Biochemist: The target is an Eph LBD domain-containing protein from Euteleostomi: NDTRYVLSYHSWEEVSGYDDSMSPIRTYQVCNVRQPNQNNWLRTDFIPRKGVLRVYVELKFSVRDCASIPNIPGSCKETFNLFYYESDGDTATDNSPLWRENPYVKVDTIAPDESFSLLEAGRINTKVRSFGPLSRDGFYLAFQDLGACMSLISVRVFFKKCSTTIANFSVPSSLHLLCCSEEQHTNIVSRTGGRER

The starting nanobody, numbered sequentially like the target, is: QVQLQESGGGLVQPGGSLRLSCAASGSIGIILLMGWYRQTPGNQRELVATIWFSGVTDYADSLKGRFTISRENAENTVYLQMNSLKPEDTAIYYCKYILISSSGDGLDYWGQGTQVTVSS

The predicted pose of the binder on its target:
Amino acid sequence: NDTRYVLSYHSWEEVSGYDDSMSPIRTYQVCNVRQPNQNNWLRTDFIPRKGVLRVYVELKFSVRDCASIPNIPGSCKETFNLFYYESDGDTATDNSPLWRENPYVKVDTIAPDESFSLLEAGRINTKVRSFGPLSRDGFYLAFQDLGACMSLISVRVFFKKCSTTIANFSVPSSLHLLCCSEEQHTNIVSRTGGRER
Amino acid sequence: QVQLQESGGGLVQPGGSLRLSCAASGSIGIILLMGWYRQTPGNQRELVATIWFSGVTDYADSLKGRFTISRENAENTVYLQMNSLKPEDTAIYYCKYILISSSGDGLDYWGQGTQVTVSS
């Protein structure tokens, strides 16, 4: 049975559809630029680590320029924060862990490219970040909005694996170029977190 | 495939008003942004107004107060209300939609353009 979340007027909203090839599209949008003290969280489903130590995350997103909004409060933001939380198994719920830094670990503040222009309204930015070393069975990604008007369009998780067969040759550096391959995982953005503090 | 149909252009006297509309048909998917641009001969297209997924609007500074962009929530249609028109508003007006693809890329769609002529 599909689980439904009740979204506040001031939290992330899922916007879904299909392209003309019937490929699914799922985005998450938030735009509470006129209210101060925004703290809106979004969390992925559990992502197994599969033994890797470092994870790479590609983010595609669009953020509206605050300067273009009439009479905009100083609380308007043009960035969002990326977090992760390691767990042994798929244990997270709407109420645990708490929606804040600690237990979530901040990876970075994510910003659009510096060239804002009205002619480039709706520009989709691509940023990559990584984190590690990881030690638990897997992790969650989380995204914190503090008052931006934005759409989170795509989240891609990938990591590198090295073959154990190549590692048995005991030849440094040159075998690293031959050992490692990238493995990619699909877009994983599925849960809206609660509003807080 | 997505098709955009503009309407509402024409000839108007200075100080008059026009309302442009742009309806999108086909497999729309998710709209990130809709907007209006205009172009005079020998110049690049310039932004007139945009409306975001959230309903928040942007306007070129010189047009604030005279032009209003809006959308029809139940339809994939965007409007531009143009008041107090001046001869310098004469241009071809294009609507633009930015749709989100399944790969997360933005797909720009432009209308064919509609002529607005403001002359005494």

Structural biologist: All the structures and binding effects we discuss are computed predictions, not measurements.

Biochemist: How does the binder mutation Thr57Ile rate: does it help, hurt or make no difference?

Structural biologist: It is predicted to be about neutral, so the starting design stays the parent. Thr57, in CDR2, makes a backbone hydrogen bond to target Arg64, whereas isoleucine only grazes target Arg64 and Pro70. The threonine side chain seems to contribute little.

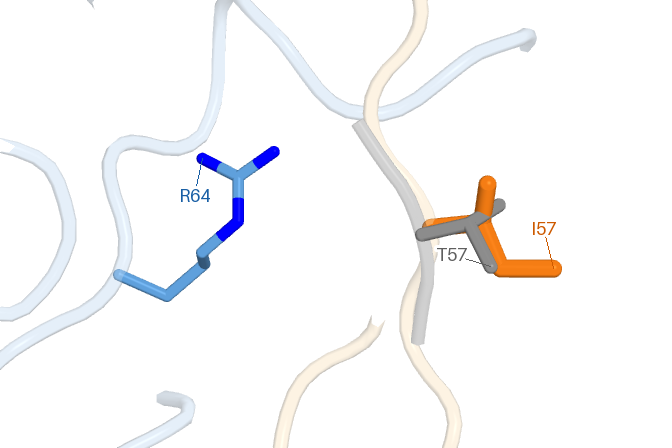
Thr57Ile beside target Arg64, with the old side chain gray, the new one orange and the target residue blue. Only one of the repeated predictions is pictured each time, with dashes for its possible hydrogen bonds; the text counts only contacts that most of the models share.

Biochemist: Is binding preserved in the Leu32Tyr/Trp52Phe/Ile98Thr mutant?

Structural biologist: No, predicted binding is reduced. In CDR1, Tyr32 keeps leucine's packing against target Ser62 and Ile124, reaches Ile153, and hydrogen-bonds to Ser62 and the Gly122 backbone. But the smaller Phe52 in CDR2 loses target Arg64, keeping only Gly122, and Thr98 in CDR3 gives up isoleucine's contact with that glycine. Packing on target Ala121, Met150 and Cys31 also disappears. The losses may outweigh the new hydrogen bonds, though no single mutation can be blamed.

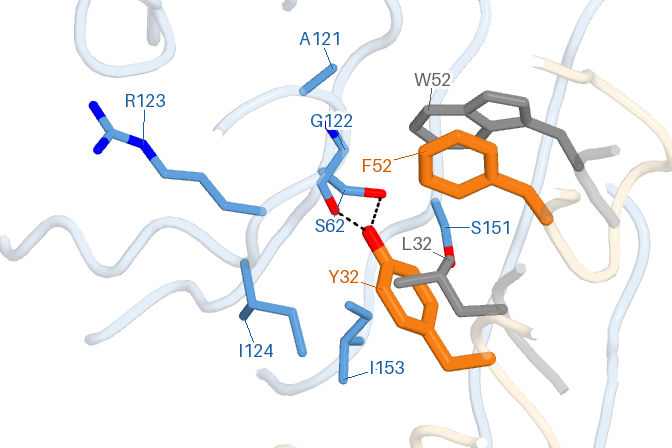
Leu32Tyr and Trp52Phe with target Ser62, Gly122, Ile124 and Ile153.

Biochemist: If the binder carried Val56Asp/Tyr59His/Ser102Met, would binding get stronger?

Structural biologist: No, it is predicted to weaken greatly, and the mutant cannot be placed reliably on the target. In the parent, CDR2's Val56 rests on target Cys31, Tyr59 has no stable contact, and CDR3's Ser102 hydrogen-bonds to target Asp19 and touches Ser23. Putting a charge at a nonpolar contact and removing that serine hydroxyl could both be costly.

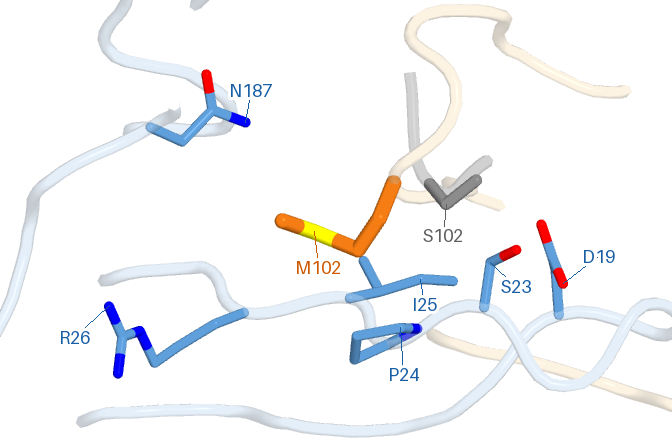
Ser102Met, overlaid on the parent's pose, near target Asp19, Ser23 and Ile25.

Biochemist: Does Leu32Ser/Thr57Gly/Ser101Leu bind less well than the parent?

Structural biologist: Yes, far less well in the prediction, with no dependable pose. The parent's Leu32 lies against target Ser62, Gly122 and Ile124, a space that serine would probably underfill. Gly57 may loosen CDR2, and Leu101 adds bulk where CDR3 only brushes target Ile25. These effects can't be separated.

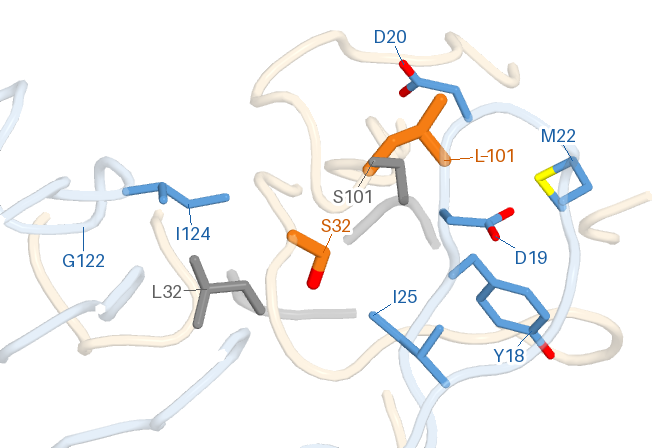
Ser101Leu and Leu32Ser with target Asp19, Ile25, Gly122 and Ile124.

Biochemist: Is Ile30Asp/Ser102Gly/Asp105Glu expected to enhance or reduce affinity?

Structural biologist: It is expected to reduce it sharply. The binding mode becomes uncertain, so I can only reason from the parent. Its Ile30, in CDR1, covers target Val15, Ser16, Gly17 and Ile25, a largely nonpolar patch unlikely to welcome a carboxylate. Gly102 has no hydroxyl for target Asp19, and the longer Glu105 might disturb CDR3's salt bridge to target Lys60.

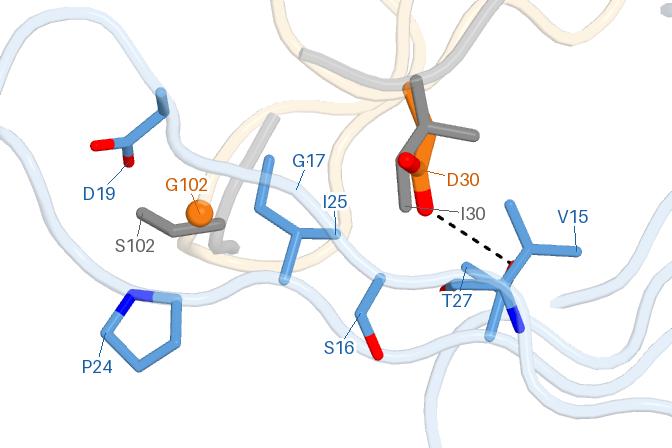
Ile30Asp and Ser102Gly with target Val15, Gly17, Asp19 and Ile25.

Biochemist: Suppose I say Ser27Arg/Phe53Leu/Ser103Asp impairs recognition. True?

Structural biologist: Not true; predicted recognition stays about level, and the parent is kept. In CDR1, Arg27 retains contact with target Asp20 and adds Met22. In CDR2, Leu53 keeps target Gln29 but trades Met150 for Val15. Asp103 preserves CDR3's backbone hydrogen bond to target Lys60, which needs no particular side chain. Binder Leu32 and Ile100 lose target Ser62 and Thr27, respectively, so gains and losses may cancel.

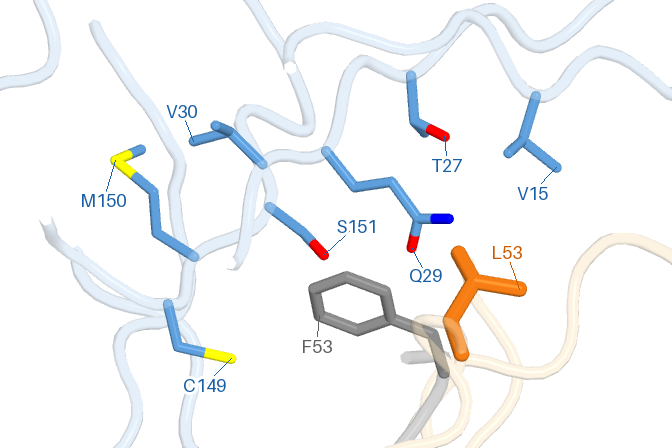
Phe53Leu among target Val15, Gln29 and Met150.

Biochemist: Does Phe53Leu/Ser101Thr/Ser102Tyr help, hurt or do neither?

Structural biologist: It hurts predicted binding badly, leaving no trustworthy pose. Leu53 is tolerated in the previous combination, so suspicion leans toward CDR3. Thr101 adds a branch near target Ile25, and Tyr102 carries its hydroxyl on a large ring, probably too far out to copy serine's bond to target Asp19.

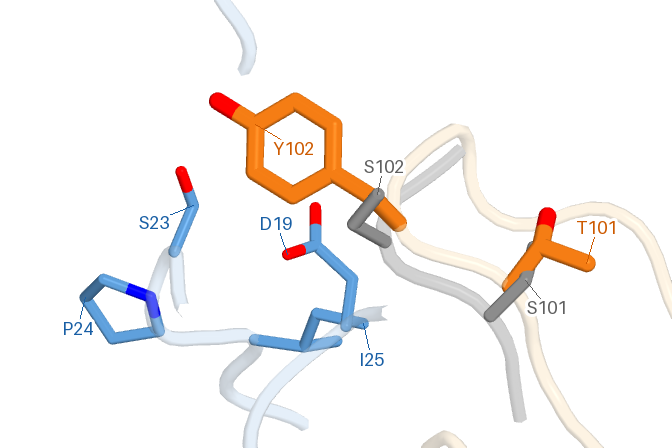
Ser102Tyr and Ser101Thr near target Asp19, Ser23, Pro24 and Ile25.

Biochemist: Is binding preserved with Ser102Lys alone?

Structural biologist: No, it is predicted to fall, and the pose is uncertain. Lysine might look like a partner for target Asp19, but serine already hydrogen-bonds there while fitting against target Ser23. I infer that a short polar side chain matters more here than an opposite charge.

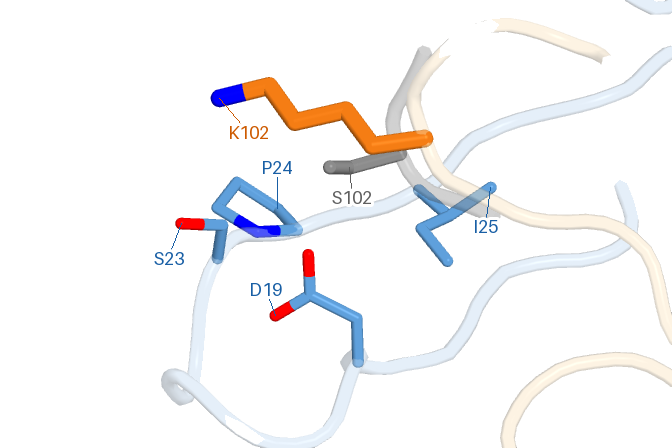
Ser102Lys near target Asp19 and Ser23.

Biochemist: Would Ile30Met make binding stronger?

Structural biologist: No, modelled binding weakens instead. Methionine keeps target Val15, Ser16 and Ile25 and exchanges Gly17 for Thr27. Meanwhile, binder Phe53 shifts from target Gln29 and Met150 to Val15, and binder Leu32 loses target Ser62. The longer, flexible chain seems to unsettle packing that branched isoleucine supports.

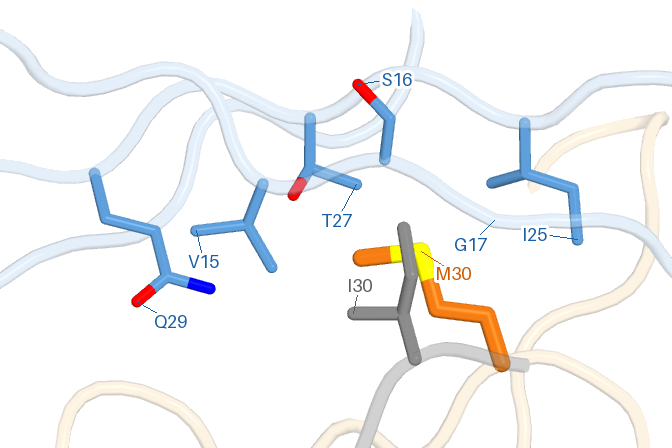
Ile30Met against target Val15, Ser16, Gly17, Ile25 and Thr27.

Biochemist: Does Phe53Leu/Ile100Gln/Gly104Arg bind less well than the parent?

Structural biologist: Yes, predicted binding is much poorer, and no convincing complex emerges. Besides losing the ring at binder position 53, the mutant puts a polar amide where Ile100 meets target Thr27 and Ile153. The parent's Gly104 skims target Lys60, Ile124, Ile153 and Ser154, so arginine could bring crowding and charge repulsion. Any of these may contribute.

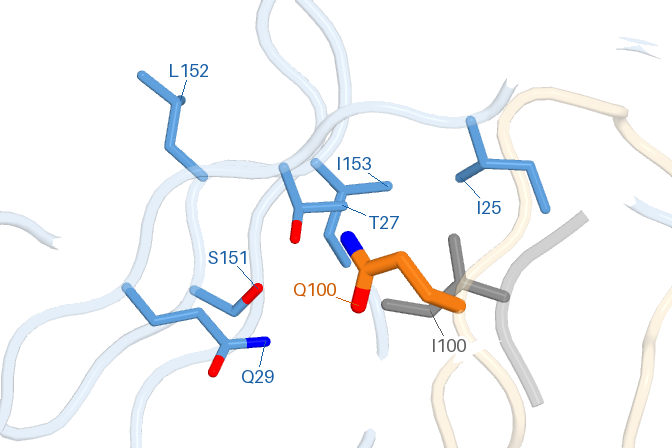
Ile100Gln, overlaid on the parent's pose, near target Ile25, Thr27 and Ile153.

Biochemist: Should Phe53Gln/Ile98Asn/Ser102Gly raise or lower affinity?

Structural biologist: It is expected to lower it, and the new contacts are too uncertain to read. In the parent, Phe53 leans on target Gln29 and Met150, and Ile98 on target Gly122. Amides would make both spots more polar, while Gly102 removes the hydroxyl that bonds to target Asp19. Each is a plausible cost.

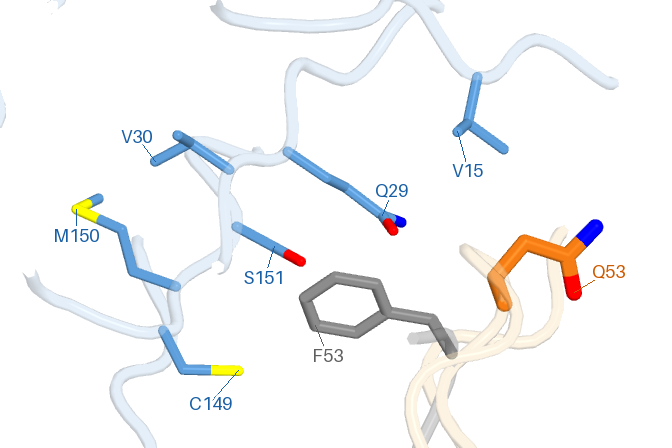
Phe53Gln near target Gln29, Cys149 and Met150.

Biochemist: True or false: Ser54Phe impairs recognition?

Structural biologist: False; predicted recognition improves, and this mutant becomes the parent. Serine at this CDR2 position touches only target Cys31, whereas phenylalanine spreads across target Glu13, Gln29, Val30 and Cys31. The broad ring probably buries strand surface that serine cannot reach.

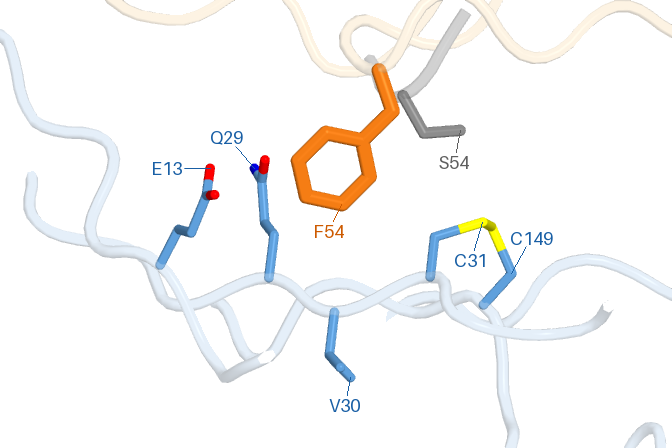
Ser54Phe with target Glu13, Gln29, Val30 and Cys31.

Biochemist: On that parent, how does Ile100Phe rate: helpful, harmful or neutral?

Structural biologist: It is very harmful to predicted binding. The ring keeps target Thr27 and Ile153 and adds Ile124. Binder Trp52 and Asp58 gain packing on target Val63 and Arg64, respectively, and binder Ser102 gains a backbone hydrogen bond to target Asp19. These contacts don't explain the drop.

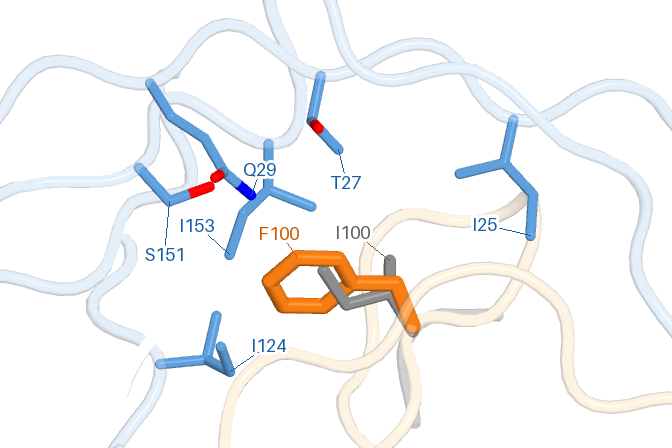
Ile100Phe with target Thr27, Ile124 and Ile153.

Biochemist: Does Gly29Phe/Phe54Leu/Thr57Ser preserve binding?

Structural biologist: No, computed binding declines. Phe29 in CDR1 reaches target Asp19 and Asp20, where glycine only skirts Tyr18, and Ser57 keeps the backbone bond to target Arg64. But Leu54 holds only Cys31 of the target patch that the ring covers. Elsewhere, binder Trp52 and Ser102 gain contacts, while binder Ser27 loses target Asp20 and binder Ile98 loses target Gly122. Removing the ring is a plausible cause, though this mutant doesn't isolate it.

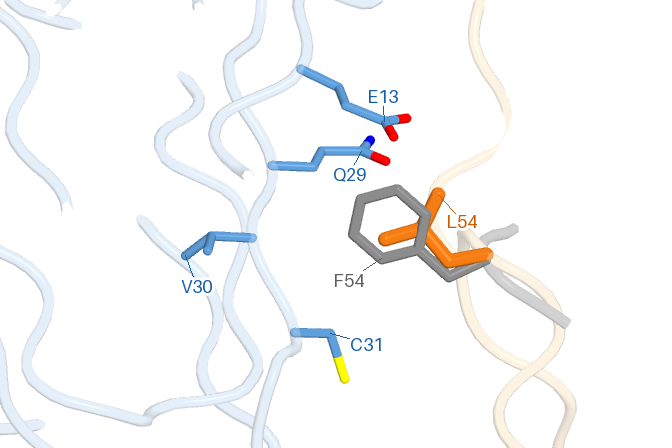
Phe54Leu with target Glu13, Gln29, Val30 and Cys31.

Biochemist: If the binder carried Ser27His/Trp52Phe/Phe53Ile, would it bind more strongly?

Structural biologist: Yes, it is predicted to, and this becomes the parent. His27 gives up serine's hydrogen bond to target Asp20 but lies against both Asp19 and Asp20. Phe52 keeps target Arg64 and swaps Gly122 for Ser62 and Cys149. Ile53 meets target Gln29, Cys149, Met150 and Ser151, where the outgoing parent's phenylalanine meets just Gln29. The smaller CDR2 side chains may fit better beside binder Phe54, but the credit belongs to all three mutations together.

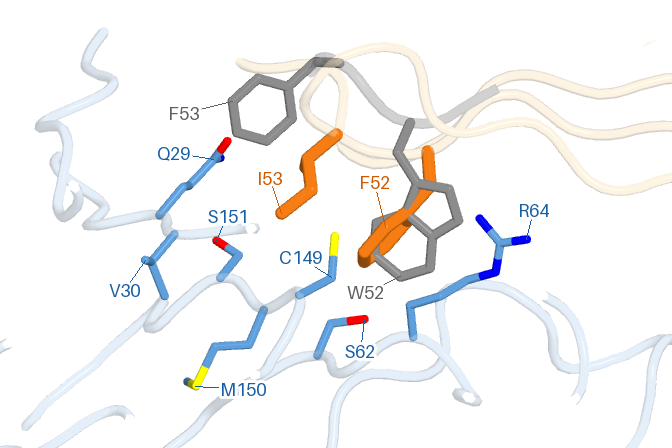
Phe53Ile and Trp52Phe with target Gln29, Ser62, Arg64, Cys149 and Met150.

Biochemist: Does Ile100Leu bind less well than this parent?

Structural biologist: Yes, far less well by prediction, so isoleucine stays. Leucine keeps target Ile153 but moves from Thr27 to Ile25. Binder Phe52 gains target Ala121, yet binder Leu32 loses target Ser62, and binder Ser102 loses its hydrogen bond to target Asp19. Merely moving a methyl branch appears to disturb the wider interface.

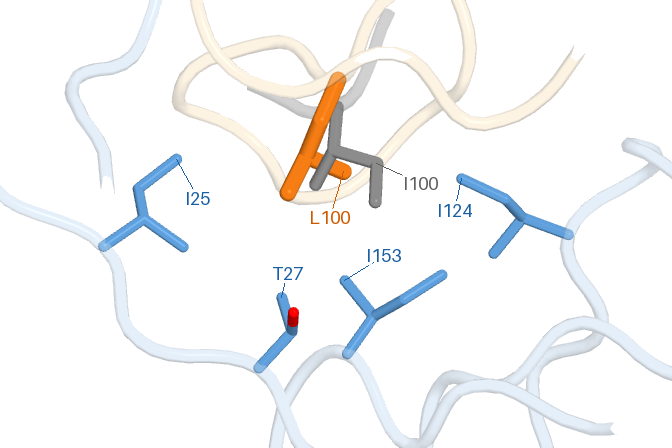
Ile100Leu with target Ile25, Thr27 and Ile153.

Biochemist: Which design is best overall?

Structural biologist: The one carrying Ser27His/Trp52Phe/Phe53Ile/Ser54Phe, which has a confidently modelled interface and is predicted to bind far better than the start: QVQLQESGGGLVQPGGSLRLSCAASGHIGIILLMGWYRQTPGNQRELVATIFIFGVTDYADSLKGRFTISRENAENTVYLQMNSLKPEDTAIYYCKYILISSSGDGLDYWGQGTQVTVSS

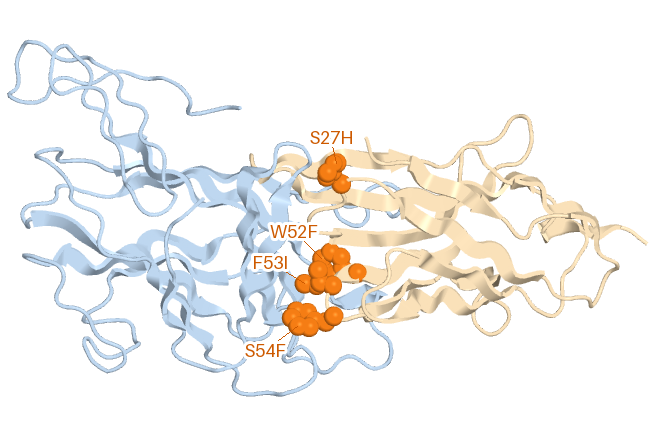
The whole final complex, with the target pale blue, the binder pale orange and the side chains that differ from the start as orange spheres.

Biochemist: So what does this target want from a binder?

Structural biologist: In CDR2, the predictions favor an aromatic ring at 54 over target Gln29, Val30 and Cys31. Beside it, they favor Phe52 and Ile53 around target Cys149, as a set with CDR1's His27 by target Asp19 and Asp20.

They also favor keeping the binder's branched hydrophobic residues: Ile30 on target Val15 and Ile25, Leu32 on target Ser62 and Ile124, and especially Ile100 on target Thr27 and Ile153, where even leucine fares badly. Binder position 102 does best as a small hydrogen-bonding serine facing target Asp19. Binder Ile98 on target Gly122 and the salt bridge from binder Asp105 to target Lys60 persist too, although these, like Leu32, change only in combinations.

The predictions argue against lengthening Ile30, reshaping Ile100 or replacing Ser102 in the binder and, less certainly, against polar or charged residues at its hydrophobic contacts. At these positions, shape seems to matter more than added contacts.